Scientist: A leucine with aspartates close by sits at the heart of this site, on a contact-dependent growth inhibition system immunity protein from Burkholderiales.

The target is: MLDFWGGSVMGVHRILRCLFSACLNQDFDLIFGTADDAIRAFFDHGSRDEVLAAIEEIRAIVNMNLQESEAQKLILEDLGSCYYYPADWPSAALWLNHVVGLLGG

The starting antibody Fv is: VH: EVQLVQSGAEVKKPGDSLKISCKGSGYTFTKHQIGWVRQKPGKGLEWMGIIYPENSNTRYSPSSLGQVSISVDKSISTAYLQWSSLKASDTAMYYCARYLLRRRGLRFFLFLDYWGQGTLVTVSS VL: QSVLTQPPSVSAAPGQKVTISCSGSNSNIGGDVISWYQQLPETAPKLLIYEKRPRPSGIPDRFSGSKSGTSATLGITGLQTGDEADYYCGTDLGSGGSGVFGTGTKVTVL

The predicted pose of the binder on its target:
């Protein structure tokens, strides 16, 4: 039986916060090259459970249908991505779905 | 097998320009950062800077910033270290080395797994 | 700027153990991982250890690394005359965004 609490509510976005702090940190372009390469490094070195959890968290964010300003604050401030996706992507949803693709989802 | 082959020794005068090279082979050149490390006569290793060949992003040590230029030519798998005006204090052995990326827990780190043979640069009047 | 301080020299007889410390200045040692490099006389440095054990092919198990607090240690057991070299610790992108090498330690085999 699944736990009807669905795990810890206090851990919302926990895996994604770890992904961004480890991979999309202030030095990501020197360490990994591109943001895509940073995400690929997480996929290549992460456990299967970590990768699946990251996909689940990303899809949950996309399904929130946030206004773009809210999504930018969540990704760039609250989750701490140093990759500035608005320079390359028209929306957070498009970029986040791209990230899911890089993770094999 | 991974190899980094550096250009030959140089004897120069103060004020001369110089560009030394480091050619990588046996691996995908664009997927590994190259570091430059100098060793002045009788002294220890001193990190000078790093370049990621894929995007040419660089970082310099404080003592190297504005004093040298690090660059790559991806088409021939070669990194360069360049001075516009050498000083006597630039006399040193210069090594290039390849970075390898590894993960520990949720962190990534880089370390120098293969080193070139060195290029001795002597700057004297 | 981070400074990685090592003793200038250590010495011991063949078969003995030596340890080489590597200490950061006022913060953690530029992250969690310290690598160690060996420079034999008149040769290029080579990677000896990252983390705790020799990872490169051909490095004997008698080389080991450890870390405690703000300090890292290289251990060499069963010291041999061929181990006489300079040893450097290093971080990748130390505090302040620069790579850093330790000050270096000359190992002398008596």
């Amino acid at each position: 039986m699944l736990d009807f609490w669905g795990g810890s509510v206090m851990g919302v976005h926990r895996i994604l916060r770890c992904l961004f702090s480890a991979c999309l940190n202030q030095d990501f372009d020197l360490i990994f090259g591109t943001a895509d390469d940073a995400i690929r490094a997480f996929f290549d070195h992460g456990s299967r459970d970590e990768v699946l959890a990251a996909i689940e968290e990303i899809r949950a964010i996309v399904n929130m249908n946030l206004q773009e300003s809210e999504a930018q604050k969540l990704i760039l401030e609250d989750l701490g991505s140093c990759y500035y996706y608005p320079a390359d992507w028209p929306s957070a949803a498009l970029w986040l779905n791209h990230v899911v693709g890089l993770l094999g989802g | 097998e991974v190899q980094l082959v550096q250009s030959g020794a140089e004897v120069k005068k103060p004020g001369d320009s110089l560009k030394i090279s480091c050619k990588g082979s046996g691996y995908t050149f664009t997927k590994h950062q190259i570091g430059w490390v100098r060793q002045k006569p009788g002294k220890g290793l001193e990190w000078m800077g790093i370049i990621y060949p894929e995007n040419s992003n660089t970082r310099y040590s404080p003592s190297s910033l504005g004093q040298v230029s690090i660059s790559v030519d991806k088409s021939i798998s070669t990194a360069y270290l360049q001075w516009s005006s050498l000083k006597a204090s630039d006399t040193a052995m210069y090594y290039c080395a390849r970075y390898l990326l590894r993960r520990r827990g949720l962190r990534f780190f880089l370390f120098l797994d293969y080193w070139g043979q060195g290029t001795l640069v002597t700057v004297s009047s | 700027q981070s400074v990685l301080t090592q003793p200038p020299s250590v010495s011991a007889a063949p078969g003995q153990k030596v340890t080489i410390s590597c200490s950061g200045s006022n913060s953690n040692i530029g992250g969690d991982v310290i690598s160690w490099y060996q420079q034999l006389p008149e040769t290029a440095p080579k990677l000896l250890i990252y983390e705790k054990r020799p990872r490169p092919s051909g490095i004997p198990d008698r080389f080991s690394g450890s870390k405690s607090g703000t300090s890292a240690t290289l251990g060499i057991t069963g010291l041999q005359t061929g181990d006489e070299a300079d040893y450097y610790c290093g971080t990748d992108l130390g505090s302040g965004g620069s790579g850093v090498f330790g000050t270096g330690t000359k190992v002398t085999v008596l």

Colleague: That is target Leu30. All structures and effects here are model predictions, untested by experiment. Numbering is sequential along each chain, and residues not marked heavy or light are the target's. The parent is the best design so far.

Scientist: Heavy Leu101 rests against Phe32. Would ordering heavy leucine 101 to serine give me a better binder?

Colleague: No, a worse one is predicted. Serine makes no lasting contact, and is probably too small and polar to cover that ring.

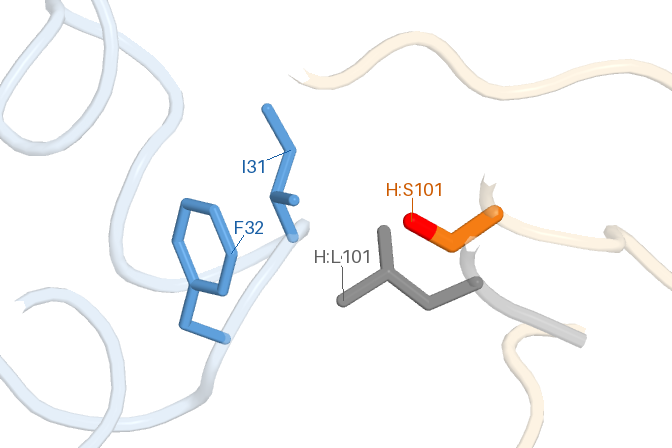
Heavy leucine 101 to serine near Ile31 and Phe32, with the old side chain gray, the new orange and target residues blue. Here and below, any dashes link polar atoms that lie close in one sampled model; a bond that most other predictions lack is treated as absent in the text.

Scientist: Heavy Asn57 touches Asp29, and heavy Phe108 meets Cys23, Phe32, Ala41 and His45. Would heavy asparagine 57 to threonine with heavy phenylalanine 108 to tryptophan be a step backward?

Colleague: No, the prediction is more like standing still, so the parent stays. Threonine adds Leu30, while tryptophan meets the same residues, suggesting either ring fits.

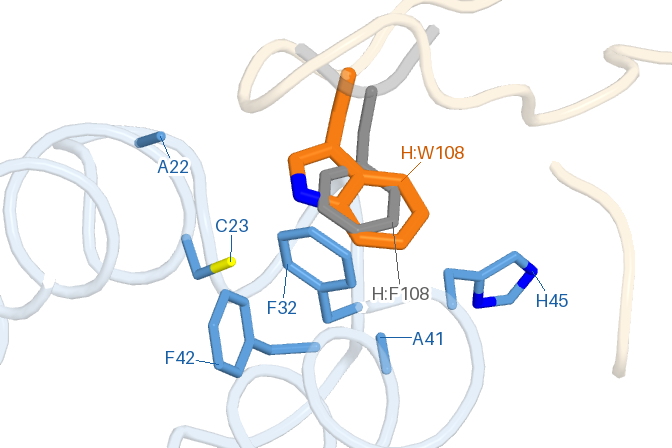
Heavy phenylalanine 108 to tryptophan among target Cys23, Phe32, Ala41 and His45.

Scientist: Is heavy asparagine 57 to aspartate, beside Asp29, a gain, a loss or neutral?

Colleague: A predicted loss. The mutant cannot be placed reliably, but repulsion from Asp29 is a plausible cause.

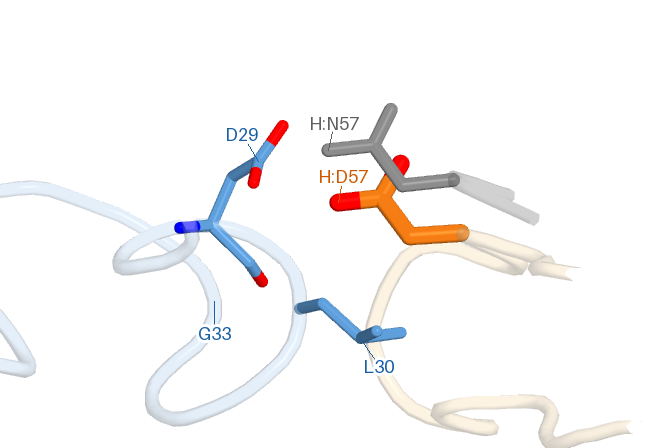
Heavy asparagine 57 to aspartate near target Asp29 and Leu30.

Scientist: Heavy Arg103 lies against His45, hydrogen-bonds to its backbone and forms a salt bridge with Glu50. Is binding worse or better with heavy arginine 103 to tyrosine plus, beside Asp29, heavy asparagine 57 to serine?

Colleague: Better, as modelled, and both carry forward. The antibody shifts, with tyrosine against Phe32, Ala41 and His45, and serine against Asp29 and Leu30. Heavy Phe108 trades Cys23 and His45 for Ile31. Aromatic packing may outweigh the salt bridge, though neither mutation is isolated.

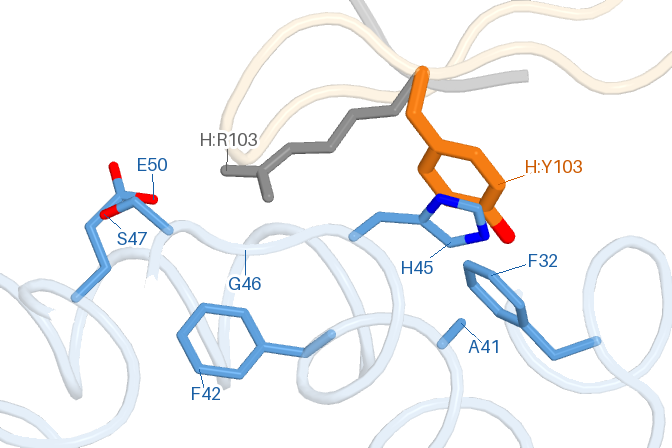
Heavy arginine 103 to tyrosine near target Phe32, Ala41, His45 and Glu50.

Scientist: Heavy Ile50 touches Leu30. Does heavy isoleucine 50 to tryptophan damage the interface when heavy tyrosine 103 to leucine also removes that ring from His45?

Colleague: Yes, predicted binding suffers badly, and no dependable arrangement emerges. Tryptophan may crowd Leu30, or leucine may replace the ring poorly.

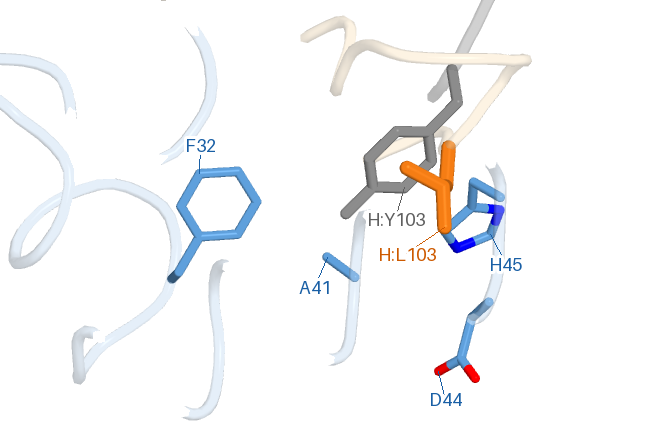
Heavy tyrosine 103 to leucine, overlaid on the parent's pose, near target Phe32, Ala41 and His45.

Scientist: Is heavy isoleucine 50 to valine, at that Leu30 contact, a neutral change?

Colleague: No, it is predicted to be beneficial, and we keep it. Valine retains Leu30, heavy Leu110 meets Ile31, and the light Gly97 backbone hydrogen-bonds to Asp27. A smaller side chain may let neighboring loops settle closer.

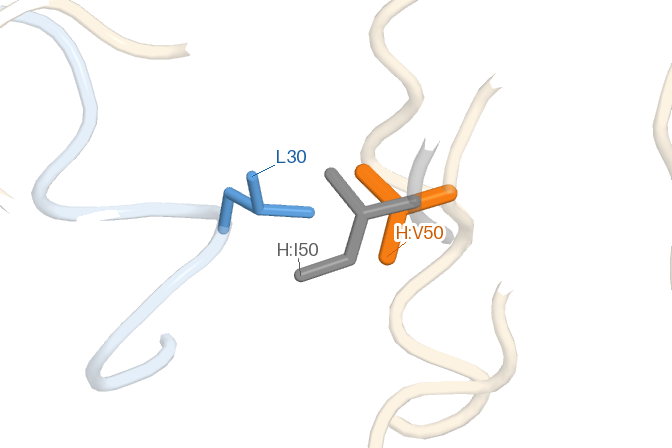
Heavy isoleucine 50 to valine beside target Leu30.

Scientist: Given that backbone bond to Asp27, would ordering light glycine 97 to tyrosine give me a better binder?

Colleague: Yes, a better one is expected, and it becomes the parent. Tyrosine lies against Asp27 and hydrogen-bonds to it, while light Leu93 gains Leu30. Fuller coverage of this patch probably helps.

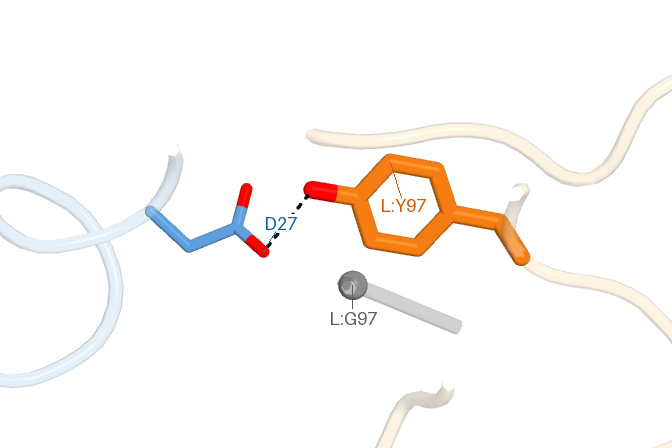
Light glycine 97 to tyrosine beside target Asp27, with the old binder overlaid on the new pose.

Scientist: Heavy Leu101 and heavy Leu110 both touch Ile31. Would heavy leucine 101 to phenylalanine with heavy leucine 110 to isoleucine be a step backward?

Colleague: Yes, computed binding worsens sharply. The placement is too uncertain for contacts to explain why, though added bulk or altered branching might fit poorly around Ile31.

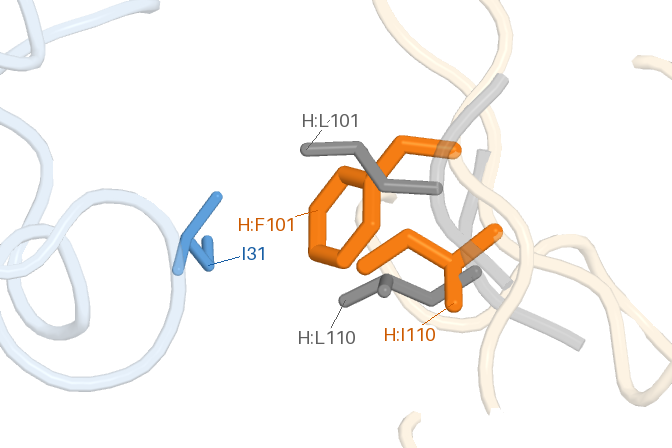
Heavy leucine 101 to phenylalanine and heavy leucine 110 to isoleucine near target Ile31.

Scientist: Heavy Leu106 meets Phe42, Gly46 and Glu50, and light Leu93 meets Leu30. How would you label heavy leucine 106 to phenylalanine with light leucine 93 to tyrosine?

Colleague: A predicted gain, and both join the parent. Phenylalanine reaches Ile15, Cys18 and Leu19 while keeping Phe42 and Glu50, and tyrosine spans Asp27 and Leu30. Heavy Tyr103 leaves Phe32 for Phe42, Gly46 and a hydrogen bond to Glu50. Filling the hydrophobic patch between helices may help, but the credit cannot be divided.

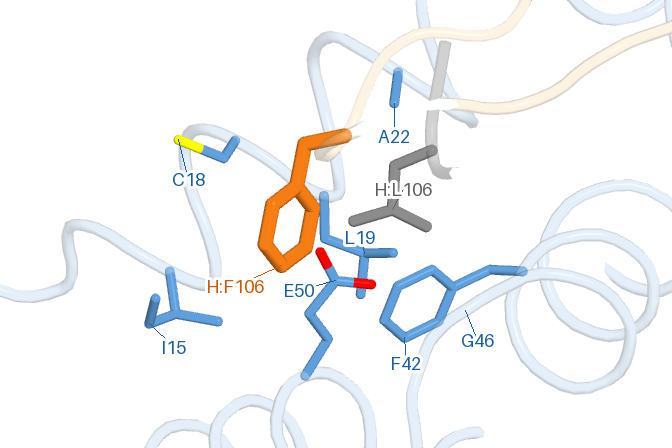
Heavy leucine 106 to phenylalanine among target Ile15, Cys18, Leu19 and Phe42.

Scientist: Those heavy-chain rings both border Phe42 and Glu50. Is binding worse or better with heavy tyrosine 103 to asparagine and heavy phenylalanine 106 to tyrosine?

Colleague: Far worse, by prediction. Asparagine reaches only His45, with a hydrogen bond, and the new tyrosine bonds to Glu50 but loses Leu19. Polar contacts apparently do not repay the lost packing.

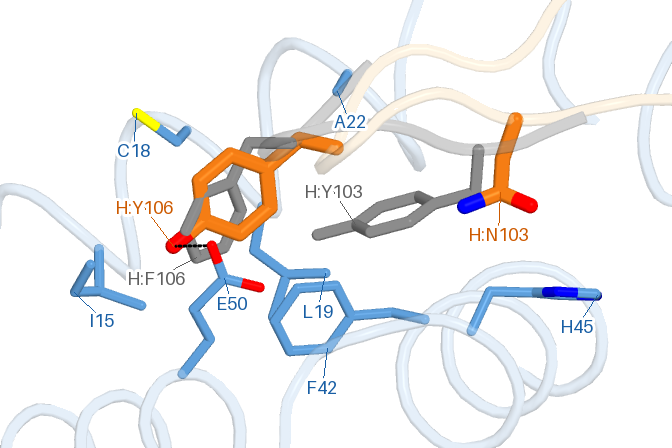
Heavy tyrosine 103 to asparagine and heavy phenylalanine 106 to tyrosine near target Leu19, His45 and Glu50.

Scientist: At the same contacts, does reverting heavy tyrosine 103 to arginine and heavy phenylalanine 106 to leucine damage the interface?

Colleague: Yes, modelled binding suffers greatly. The Glu50 salt bridge returns, but leucine misses Ile15 and Leu19, suggesting the aromatic pair is worth more than the charge.

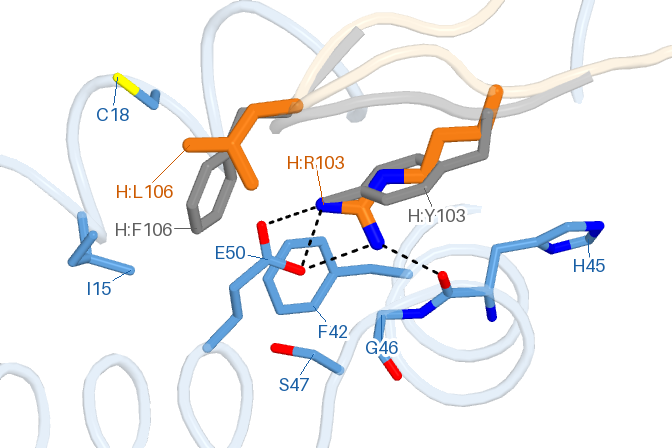
Heavy tyrosine 103 to arginine and heavy phenylalanine 106 to leucine near target Ile15, Phe42 and Glu50.

Scientist: Heavy Arg59 forms salt bridges with Asp27 and Asp29, bonds to the Gln26 backbone and touches Leu30. Is heavy arginine 59 to tyrosine neutral?

Colleague: No, it is predicted to be highly detrimental. Tyrosine touches Asp29 and Leu30 and bonds to the Asp29 backbone, but the salt bridges vanish, and heavy Gln33 and heavy Val50 lose Leu30. This acidic stretch seems to need a positive partner.

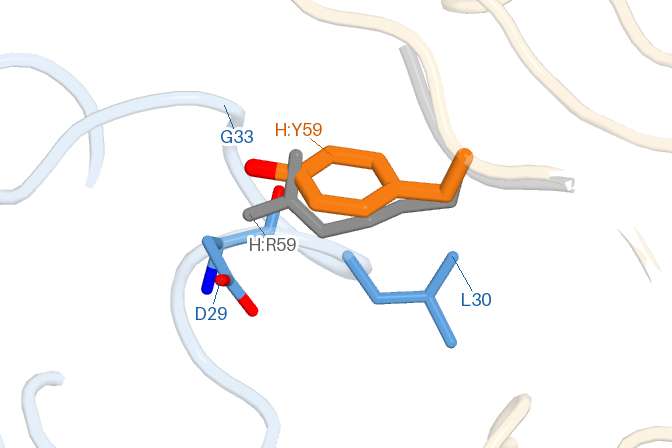
Heavy arginine 59 to tyrosine near target Asp29 and Leu30, with the old binder overlaid on the new pose.

Scientist: Heavy Val50 sits against Leu30. Would ordering heavy valine 50 to phenylalanine give me a better binder?

Colleague: No, a worse one is expected. The ring still touches Leu30, but heavy Ser57 and heavy Arg59 let go of Asp29, perhaps displaced by its bulk.

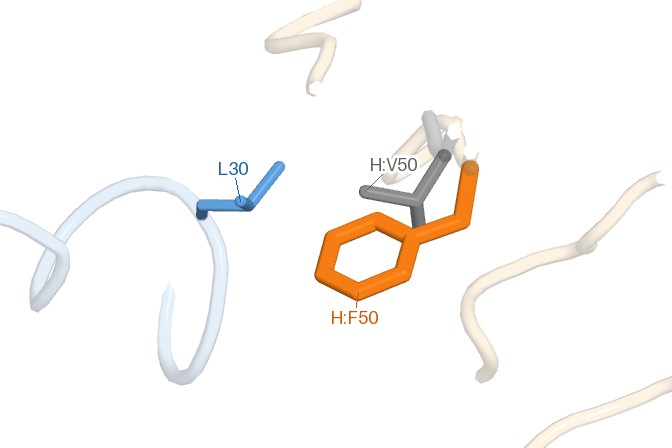
Heavy valine 50 to phenylalanine beside target Leu30.

Scientist: Heavy Asn55 bonds to the Asp29 backbone, and light Ser95 grazes Gln26 and Asp27. Would heavy asparagine 55 to lysine with light serine 95 to proline be a step backward?

Colleague: No, predicted binding roughly stands still, and the parent stays. Lysine meets Gly33, proline meets Asn25, and heavy Ser57 loses its Asp29 hydrogen bond. These exchanges may cancel out.

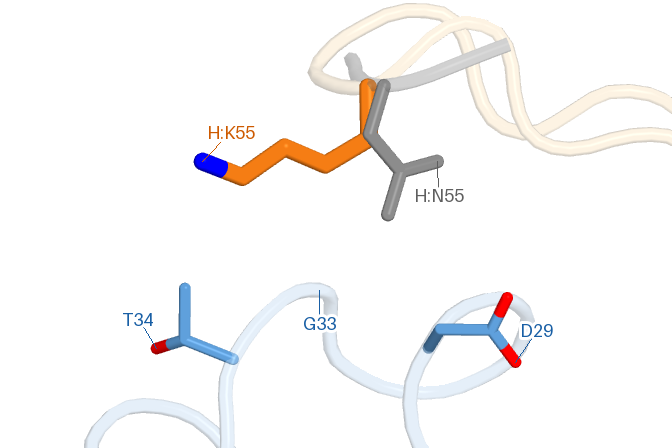
Heavy asparagine 55 to lysine near target Asp29, Gly33 and Thr34.

Scientist: Heavy Phe106 covers the patch around Leu19, and light Tyr93 covers Asp27 and Leu30. Is heavy phenylalanine 106 to glycine with light tyrosine 93 to glutamine a gain, a loss or neutral?

Colleague: A computed loss. Glycine only brushes Ala22, and glutamine finds no stable partner. Light Tyr97 picks up Asp27 and Leu30, apparently without making up for the missing rings.

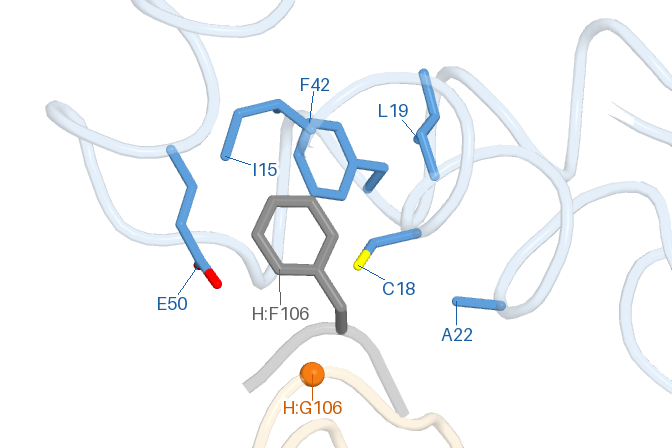
Heavy phenylalanine 106 to glycine near target Ile15, Leu19, Ala22 and Phe42.

Scientist: Heavy Val50 touches Leu30, while heavy Tyr103 lies along Phe42, His45 and Gly46 and bonds to Glu50. Is binding worse or better with heavy valine 50 to arginine and heavy tyrosine 103 to phenylalanine?

Colleague: Much worse, as modelled. Arginine scarcely reaches Leu30, phenylalanine loses Glu50, and heavy Glu54 approaches the similarly charged Asp37. A long charged side chain in a tight spot, the missing hydroxyl, or both could be responsible.

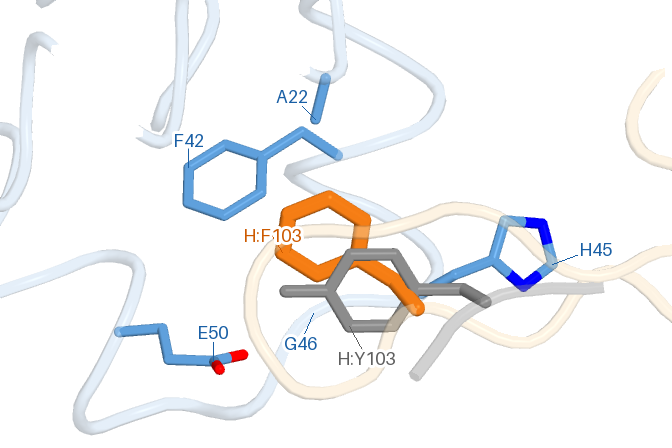
Heavy tyrosine 103 to phenylalanine near target Phe42, His45 and Glu50.

Scientist: Heavy Leu110 just grazes Ile31. Does heavy leucine 110 to glutamine damage the interface?

Colleague: Yes, binding is expected to suffer. Glutamine also grazes Ile31, so that contact explains little. Heavy Ser57 and heavy Arg59 lose Asp29, suggesting an indirect effect.

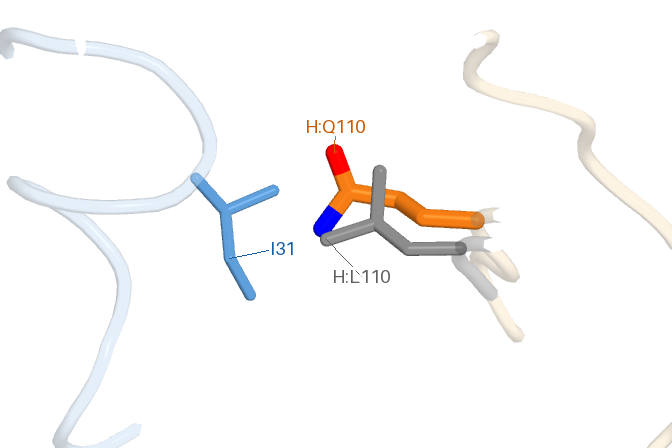
Heavy leucine 110 to glutamine beside target Ile31.

Scientist: Which design comes out best?

Colleague: The current parent, with heavy Val50, Ser57, Tyr103 and Phe106 and light Tyr93 and Tyr97. It is predicted to bind far better than the start, through a confidently modelled interface.

Its sequence is: VH: EVQLVQSGAEVKKPGDSLKISCKGSGYTFTKHQIGWVRQKPGKGLEWMGVIYPENSSTRYSPSSLGQVSISVDKSISTAYLQWSSLKASDTAMYYCARYLLRYRGFRFFLFLDYWGQGTLVTVSS VL: QSVLTQPPSVSAAPGQKVTISCSGSNSNIGGDVISWYQQLPETAPKLLIYEKRPRPSGIPDRFSGSKSGTSATLGITGLQTGDEADYYCGTDYGSGYSGVFGTGTKVTVL

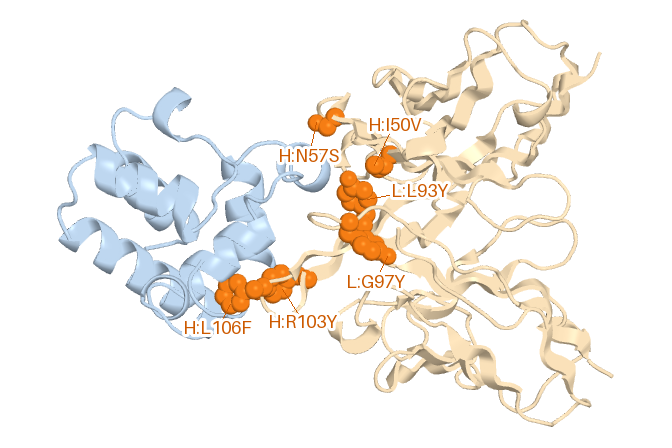
The final complex, with the target pale blue, the binder pale orange and side chains changed from the start as orange spheres.

Scientist: So what does this target want from a binder?

Colleague: Around Leu30, the predictions favor a positive heavy Arg59 facing Asp27 and Asp29, a small hydrophobic heavy Val50 and a small, uncharged polar residue at heavy 57. Tyrosine helps at light 97, although its contact does not persist in the final model. Heavy Gln33 and heavy Tyr52 also hold this stretch, but no mutant tests them.

They also favor aromatic rings, though only in paired mutations: light Tyr93 over Asp27 and Leu30, heavy Tyr103 bonding to Glu50, and heavy Phe106 reaching Ile15 and Leu19. Heavy 108 seems to accept phenylalanine or tryptophan against Phe32 and His45. The predictions argue against bulk at heavy 50, negative charge at heavy 57, losing the charge at heavy 59, polar replacements for the leucines at heavy 101 and 110, and giving up the aromatic pair at heavy 103 and 106.